The target, a Planctomycetota protein annotated as "signal peptide prediction" (possibly one domain of it): MRLLCNTLGIVWASPYTLLGLVIGAVGLCTGGRSRRRGRTIEFYGGAVKWLLHRLPHGQFTLALTLGHTILGQTDASLDIARDHELVHVRQFERWGPFMGPAYLLASLYLWLTGRRPYRDNPFERQAYDETGDD

The starting design, a 65-residue minibinder: PYTLFDYLRKLKKEGVNPELVEAAERALETGSPEVYAAIIALAKNNPEVGKRVYKVYKEIQEAAP

The two are predicted to dock like this:
């Protein structure tokens, strides 16, 4: 049963996992590294680091999840962020292709109503709650 | 995503010397040159945690390829 559920989640999230693998592969070609962690693959350094610096939080983004890939700046930043990002992995397994649009629409709604698009986002709130970060 | 600010807030919630963590958080927010002093002070009081914060901050400051 667990193996079947994990397989269905991997297939459901696969569009994002594929995107993460492409980014991670570019990272490997540009001096980055990878590590396998259970059902996830972590990438750090190289072009992955460059990409994270371009995100809204800039250089302070330690990690980002795409499906079953976790993209980090360094191995230390991945170690710090892993528990939080694993909640996002489960969110991708649940929401599949809809995870991106749902996250972005939630952030847009929060921004338009004067709230915090990142910290108040329900996906981020869930990760904070499950890991004890808030 | 997870940011360095998220980690500092977690440390503060866990009671890791909240005054020093708040100083580091404020220094990061403002881009103050005092950020290294704040992180070094944190490392003196909580060596394991402070060294981790220092290592990550230094590594993220290194140029991306």
């Amino acid at each position: 049963m667990r193996l079947l559920c994990n397989t269905l989640g991997i297939v459901w999230a696969s569009p994002y996992t594929l995107l993460g693998l492409v980014i991670g592969a570019v990272g490997l070609c540009t001096g980055g590294r990878s590590r396998r962690r259970g059902r996830t693959i972590e990438f750090y350094g190289g072009a992955v680091k460059w990409l994270l610096h371009r995100l809204p939080h800039g250089q302070f983004t330690l990690a980002l999840t795409l499906g079953h890939t976790i993209l980090g700046q360094t191995d230390a930043s991945l170690d710090i962020a892993r528990d939080h990002e694993l909640v996002h992995v489960r969110q991708f397994e649940r929401w599949g292709p809809f995870m991106g649009p749902a996250y972005l629409l939630a952030s847009l709604y929060l921004w338009l109503t004067g709230r915090r698009p990142y910290r108040d986002n329900p996906f981020e709130r869930q990760a904070y709650d499950e890991t004890g970060d808030d | 995503p997870y940011t360095l600010f998220d980690y500092l807030r977690k440390l503060k919630k866990e009671g890791v010397n909240p005054e020093l963590v708040e100083a580091a958080e404020r220094a990061l927010e403002t881009g103050s040159p005092e950020v290294y002093a704040a992180i070094i002070a944190l490392a003196k009081n909580n060596p394991e945690v402070g060294k981790r914060v220092y290592k990550v901050y230094k590594e993220i400051q290194e140029a991306a390829p």

The binder's N-terminal loop lies against the target's strand at A63 and L64, where binder Y2 pairs its backbone with target L62 and A63 and rests against target I80, A81 and H84. In the binder's first helix, L4 and F5 meet target F60, and D6 hydrogen-bonds to target Y118 and Y128. Its fourth helix contacts target K49, Q59, T74, A76 and I80.

All structures and outcomes here are computed, not measured, and reflect how a model rates each variant's interface. Every swap is made in the binder, on the best design so far, called the parent sequence.

## Trial 1: positions 62 and 64

Swapping E to W at position 62 and A to W at position 64 gives a predicted gain. Binder A64 only grazes target K49, whereas W64 lies against target T30, A47 and W50. Binder position 62, previously without a steady partner, gains a backbone hydrogen bond to target K49. The broad indole at 64 plausibly covers surface that alanine cannot reach, though neither swap is tested alone. Both are carried forward.

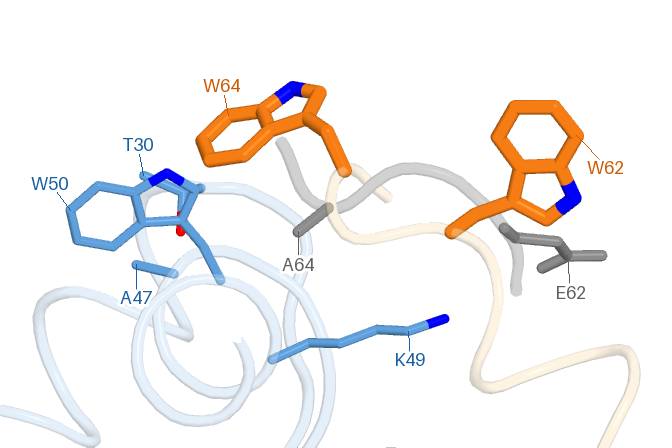
Binder A64W and E62W beside target T30, A47, K49 and W50, with old side chains gray, new ones orange and target residues blue. Here and below, any dashes link polar atoms that lie close in one sampled model; the discussion ignores those that don't recur across predictions.

## Trial 2: positions 1 and 28

With P to E at position 1 and L to M at position 28, the ranking is essentially unchanged. Binder E1 gives up proline's contact with target L64 but hydrogen-bonds to target H57 and T61, and through backbone to E85 and H88. Binder M28 meets target F60 just as leucine does. Binder T3 loses packing, so gains and losses may cancel. The parent sequence stays.

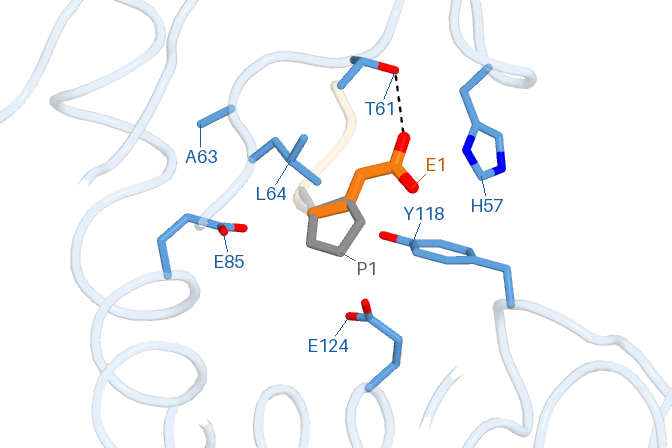
Binder P1E among target H57, T61, L64, E85 and Y118.

## Trial 3: position 63

The swap of A to G at position 63 ranks worse. Binder A63 rests against target H53, while glycine only brushes it and K49. Removing the methyl group probably costs packing and loosens the tail.

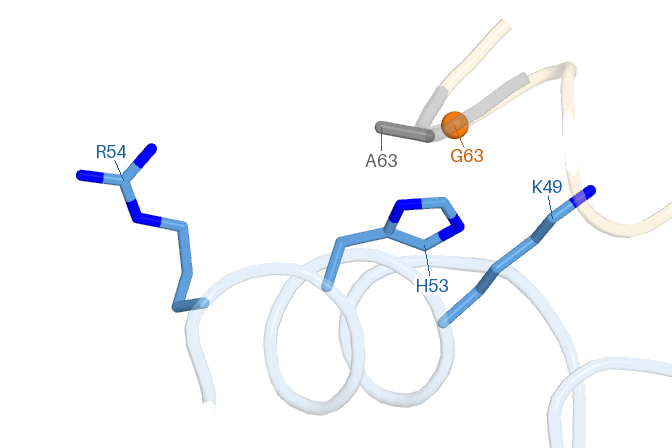
Binder A63G near target K49, H53 and R54.

## Trial 4: position 57

Changing Y to F at position 57 brings a large predicted loss. Binder Y57 only skims target F60, and F57 has no steady partner, so direct contacts do not explain the size of the drop. Binder I60, W62 and W64 also lose contacts, suggesting that the hydroxyl helps position this end of the binder.

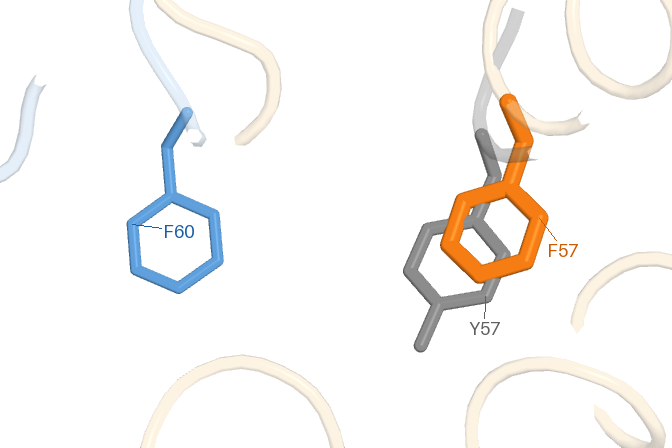
Binder Y57F next to target F60.

## Trial 5: positions 6 and 63

For D to N at position 6 with A to D at position 63, the predicted effect is strongly negative. Binder N6 keeps the hydrogen bond to target Y118, but loses the bond to Y128 and the packing against those rings. Binder D63 leaves target H53 in this variant. A neutral amide may accept bonds from tyrosine hydroxyls less well than a carboxylate, but this trial alone cannot divide the blame.

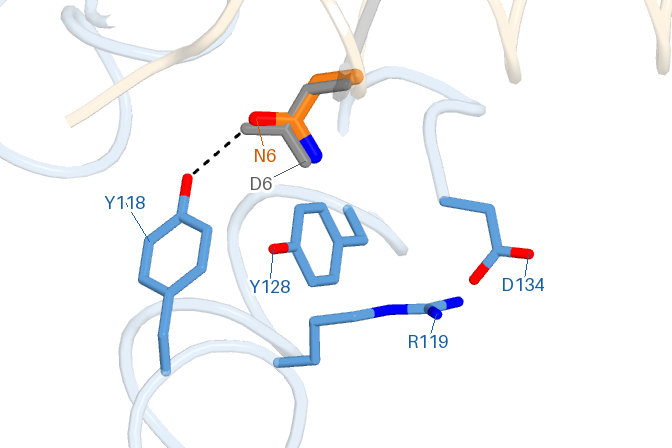
Binder D6N with target Y118, R119, Y128 and D134.

## Trial 6: positions 7 and 64

Y to I at position 7 and W to Y at position 64 together rank far worse. In the parent sequence, Y7 covers target I80, and W64 covers target T30, A47 and W50. The variant cannot be placed reliably on the target, so its contacts are unknown. Shrinking both aromatic side chains may weaken both patches at once.

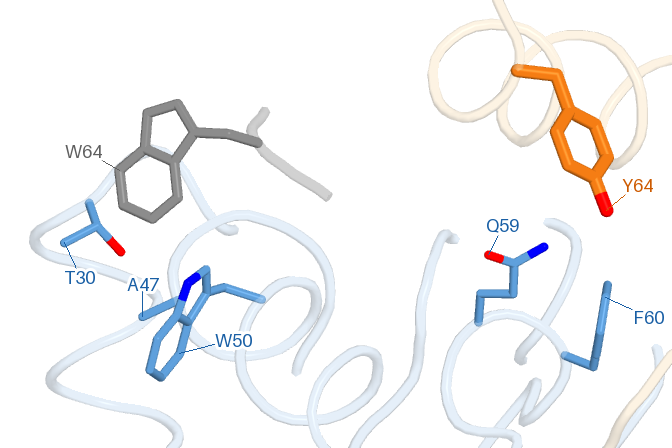
Binder W64Y, laid onto the parent sequence's pose, near target T30, A47 and W50.

## Trial 7: position 2

Swapping Y to H at position 2 is expected to reduce affinity sharply. Binder Y2 sits against target I80, A81 and H84 and hydrogen-bonds to target D133; with histidine, the binder's whole placement becomes uncertain. A smaller, more polar ring probably fills this partly hydrophobic pocket poorly.

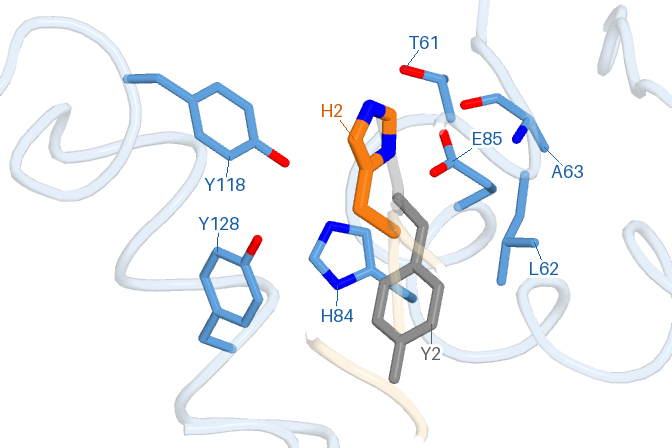
Binder Y2H amid target L62, A63, H84 and E85.

## Trial 8: positions 60 and 61

A large predicted loss follows I to T at position 60 and Q to F at position 61. Binder T60 gains a hydrogen bond to target S77 but gives up isoleucine's packing against target F60 and L62. Binder F61 reaches target Q59 and F60, while binder W62 and A63 lose their contacts. The new interactions apparently do not make up for the lost hydrophobic and tail contacts.

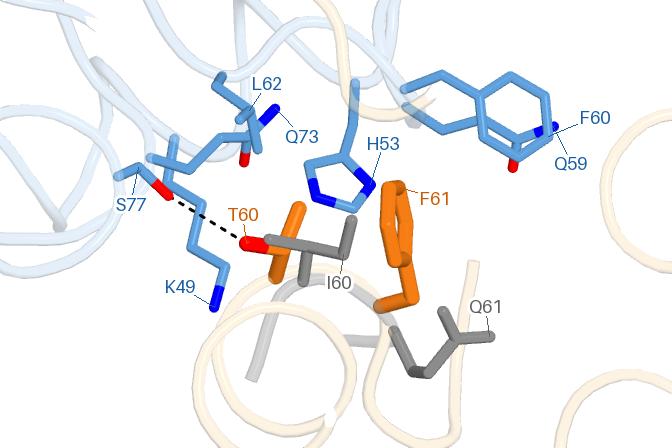
Binder I60T and Q61F with target Q59, F60, L62, Q73 and S77.

## Trial 9: positions 2, 6 and 13

Combining Y to F at position 2, D to T at position 6 and K to N at position 13 ranks far worse. The swaps put polar links at risk: binder Y2 to target D133, binder D6 to target Y118 and Y128, and binder K13 to the backbone of target G132. No dependable arrangement emerges to show which matters most.

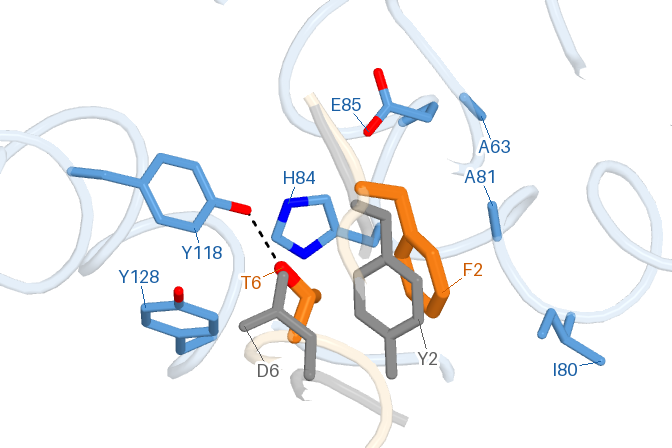
Binder Y2F and D6T near target I80, H84, Y118 and Y128.

## Trial 10: position 63

The predicted effect of A to Q at position 63 is negative. Binder Q63 loses alanine's contact with target H53 and finds no steady replacement. As with glycine, parting from that histidine may be the cost, and extra length alone does not help.

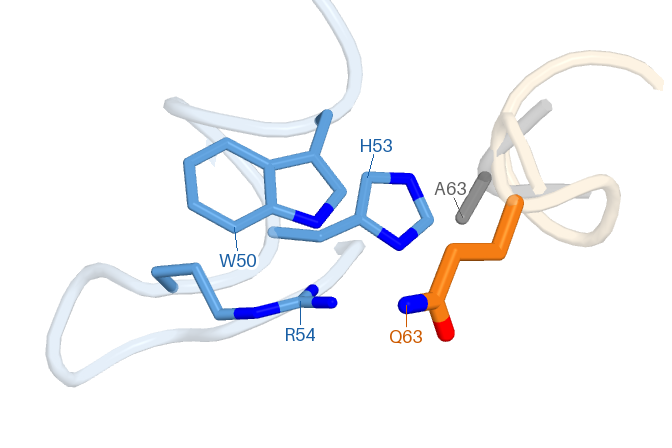
Binder A63Q beside target W50, H53 and R54.

## Trial 11: positions 2, 28 and 59

The variant with Y to F at position 2, L to N at position 28 and E to D at position 59 ranks worse. Binder F2 stays in its pocket, without the hydrogen bond to target D133. Polar binder N28 largely withdraws from target F60, and the shorter binder D59 no longer hydrogen-bonds to target T74. Any of these could contribute.

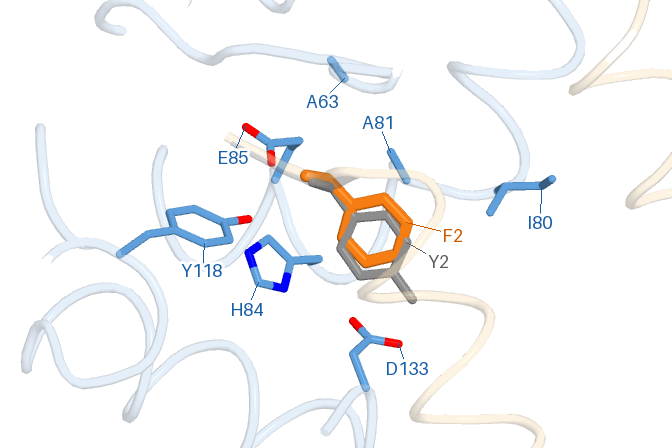
Binder Y2F among target I80, A81, H84, E85 and D133.

## Trial 12: positions 52, 56 and 59

R to Y at position 52, V to W at position 56 and E to S at position 59 produce a steep predicted loss. In the parent sequence, R52 and V56 share target I80, V56 also touches target A76, and E59 bonds to target T74. The variant's position is unresolved. Tryptophan may crowd a space suited to valine, and serine may fall short of target T74.

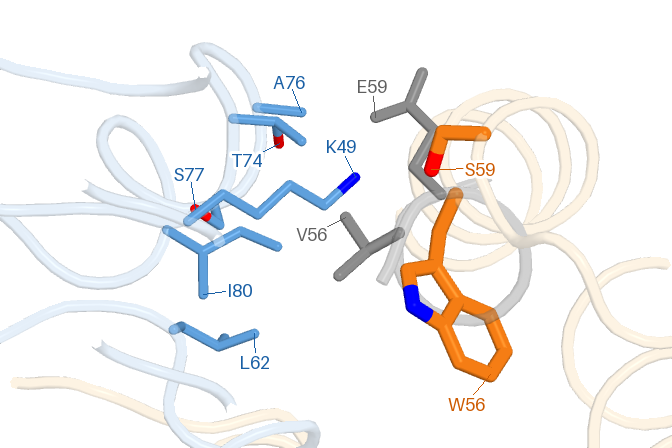
Binder V56W and E59S, laid onto the parent sequence's pose, with target K49, T74, A76 and I80.

## Trial 13: positions 1, 3 and 62

Together, P to Q at position 1, T to S at position 3 and W to A at position 62 are expected to reduce affinity. Binder Q1 adds backbone hydrogen bonds, but S3 barely reaches target F60, T61 and Y118, which threonine packs against. Binder A62 retains the backbone bond to target K49. Threonine's missing methyl group is a plausible cause, though the lost tryptophan could also matter.

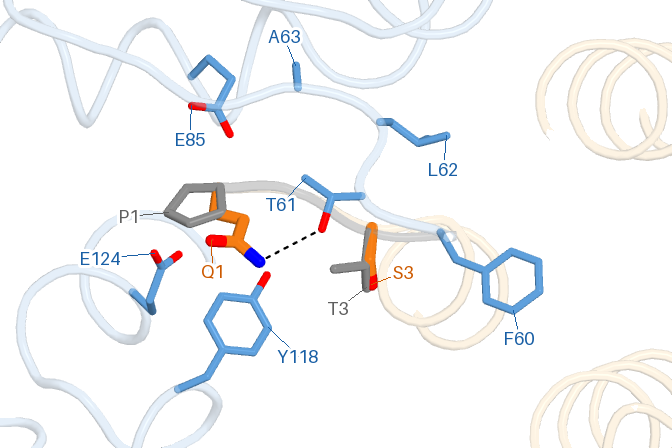
Binder P1Q and T3S near target F60, T61, E85, Y118 and E124.

## Trial 14: position 63

On its own, A to D at position 63 ranks better. Binder D63 keeps the contact with target H53, adds packing and a backbone hydrogen bond with target W50, and forms a salt bridge with target R54. Complementary charge likely supplies what glycine and glutamine cannot. The swap joins the parent sequence, and it implicates binder N6, alone or in combination, in the predicted loss of trial 5.

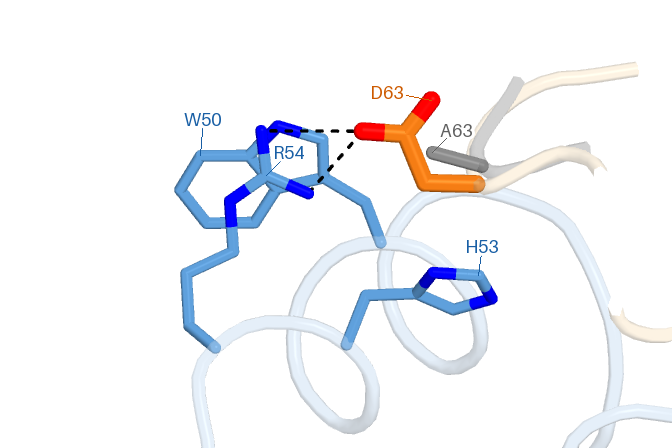
Binder A63D beside target W50, H53 and R54.

## Trial 15: positions 1, 2 and 24

P to Q at position 1, Y to F at position 2 and A to L at position 24 are jointly expected to enhance affinity. Binder Q1 leaves target L64, hydrogen-bonds to target H57, and adds backbone bonds to target E85, H88 and E124. Binder F2 loses the bond to target D133 but gains packing against target L62, suggesting that the ring matters more than the hydroxyl. Binder position 24 has no steady target contact before or after.

All three swaps are carried forward. None can take sole credit, and binder Q1 and F2 each also appear in combinations that rank worse.

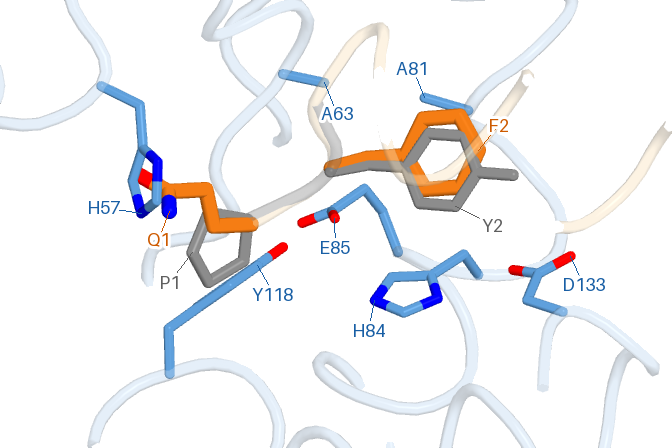
Binder Y2F and P1Q with target H57, H84, E85, Y118 and D133.

## Trial 16: positions 2, 3 and 59

With F to I at position 2, T to N at position 3 and E to Y at position 59, the predicted effect is strongly negative. The binder gives up the ring beside target H84, the threonine against target H57 and Y118, and the carboxylate bonded to target T74. Its placement is too uncertain to read new contacts, but the result fits the sensitivity of position 2 in trial 7.

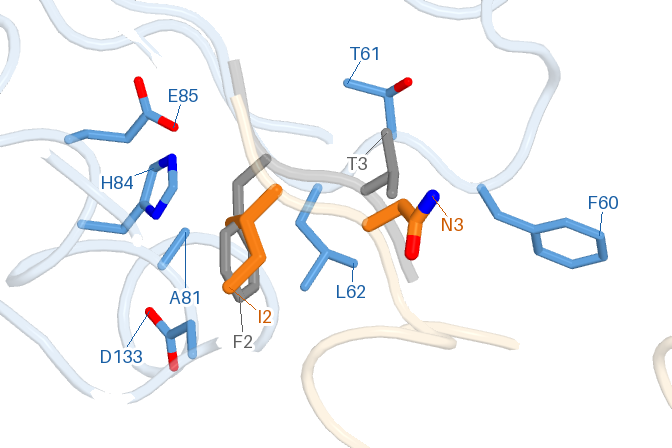
Binder F2I and T3N near target F60, T61, L62, A81 and H84.

## Trial 17: positions 56 and 59

Swapping V to R at position 56 and E to F at position 59 ranks far worse. In the parent sequence, V56 nestles against target L62 and A76, and E59 bonds to target T74. The variant has no trustworthy placement. A long, charged arginine probably suits the small hydrophobic patch poorly, and phenylalanine cannot replace the glutamate's hydrogen bond.

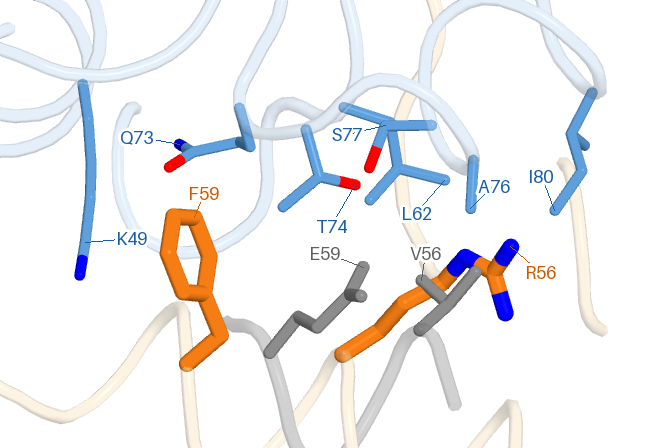
Binder V56R and E59F with target K49, L62, T74 and A76.

## What the target favors

The best design comes from trial 15, includes the swaps of trials 1 and 14, and ranks far better than the start, with a confidently predicted interface.

Its sequence: QFTLFDYLRKLKKEGVNPELVEALERALETGSPEVYAAIIALAKNNPEVGKRVYKVYKEIQWDWP

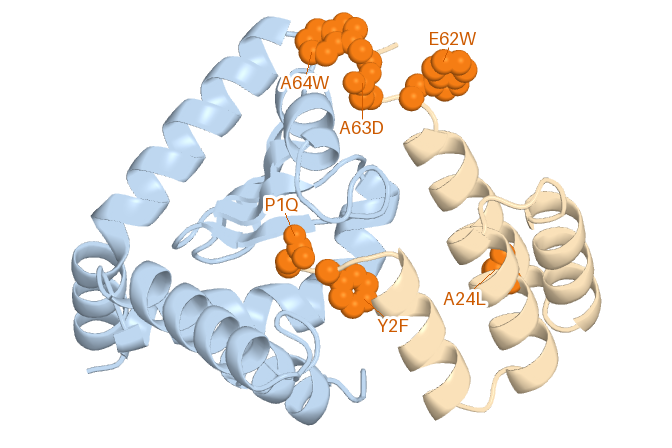
The final complex, with the target pale blue, the binder pale orange and side chains that differ from the start as orange spheres.

At the binder's N-terminus, the predictions favor phenylalanine or tyrosine at position 2 against target I80, A81 and H84, with its backbone paired to target L62 and A63. Combined swaps give more tentative support to glutamine at binder position 1, threonine at 3 and aspartate at 6, the last facing target Y118 and Y128.

In the middle, they favor hydrophobic side chains around target F60 and L62, supplied by binder L4, F5, L28, V56 and I60. Binder E59 reaches target T74, and tyrosine is preferred to phenylalanine at binder position 57 despite little direct contact. In the tail, they favor aspartate at 63 opposite target R54, and tryptophans at 62 and 64, with the latter against target T30, A47 and W50.

Single swaps argue against histidine at binder position 2 and glycine or glutamine at 63. With less certainty, the predictions also disfavor replacing the carboxylate at 6, putting bulky residues at 56, replacing the glutamate at 59, or making 28 or 60 polar.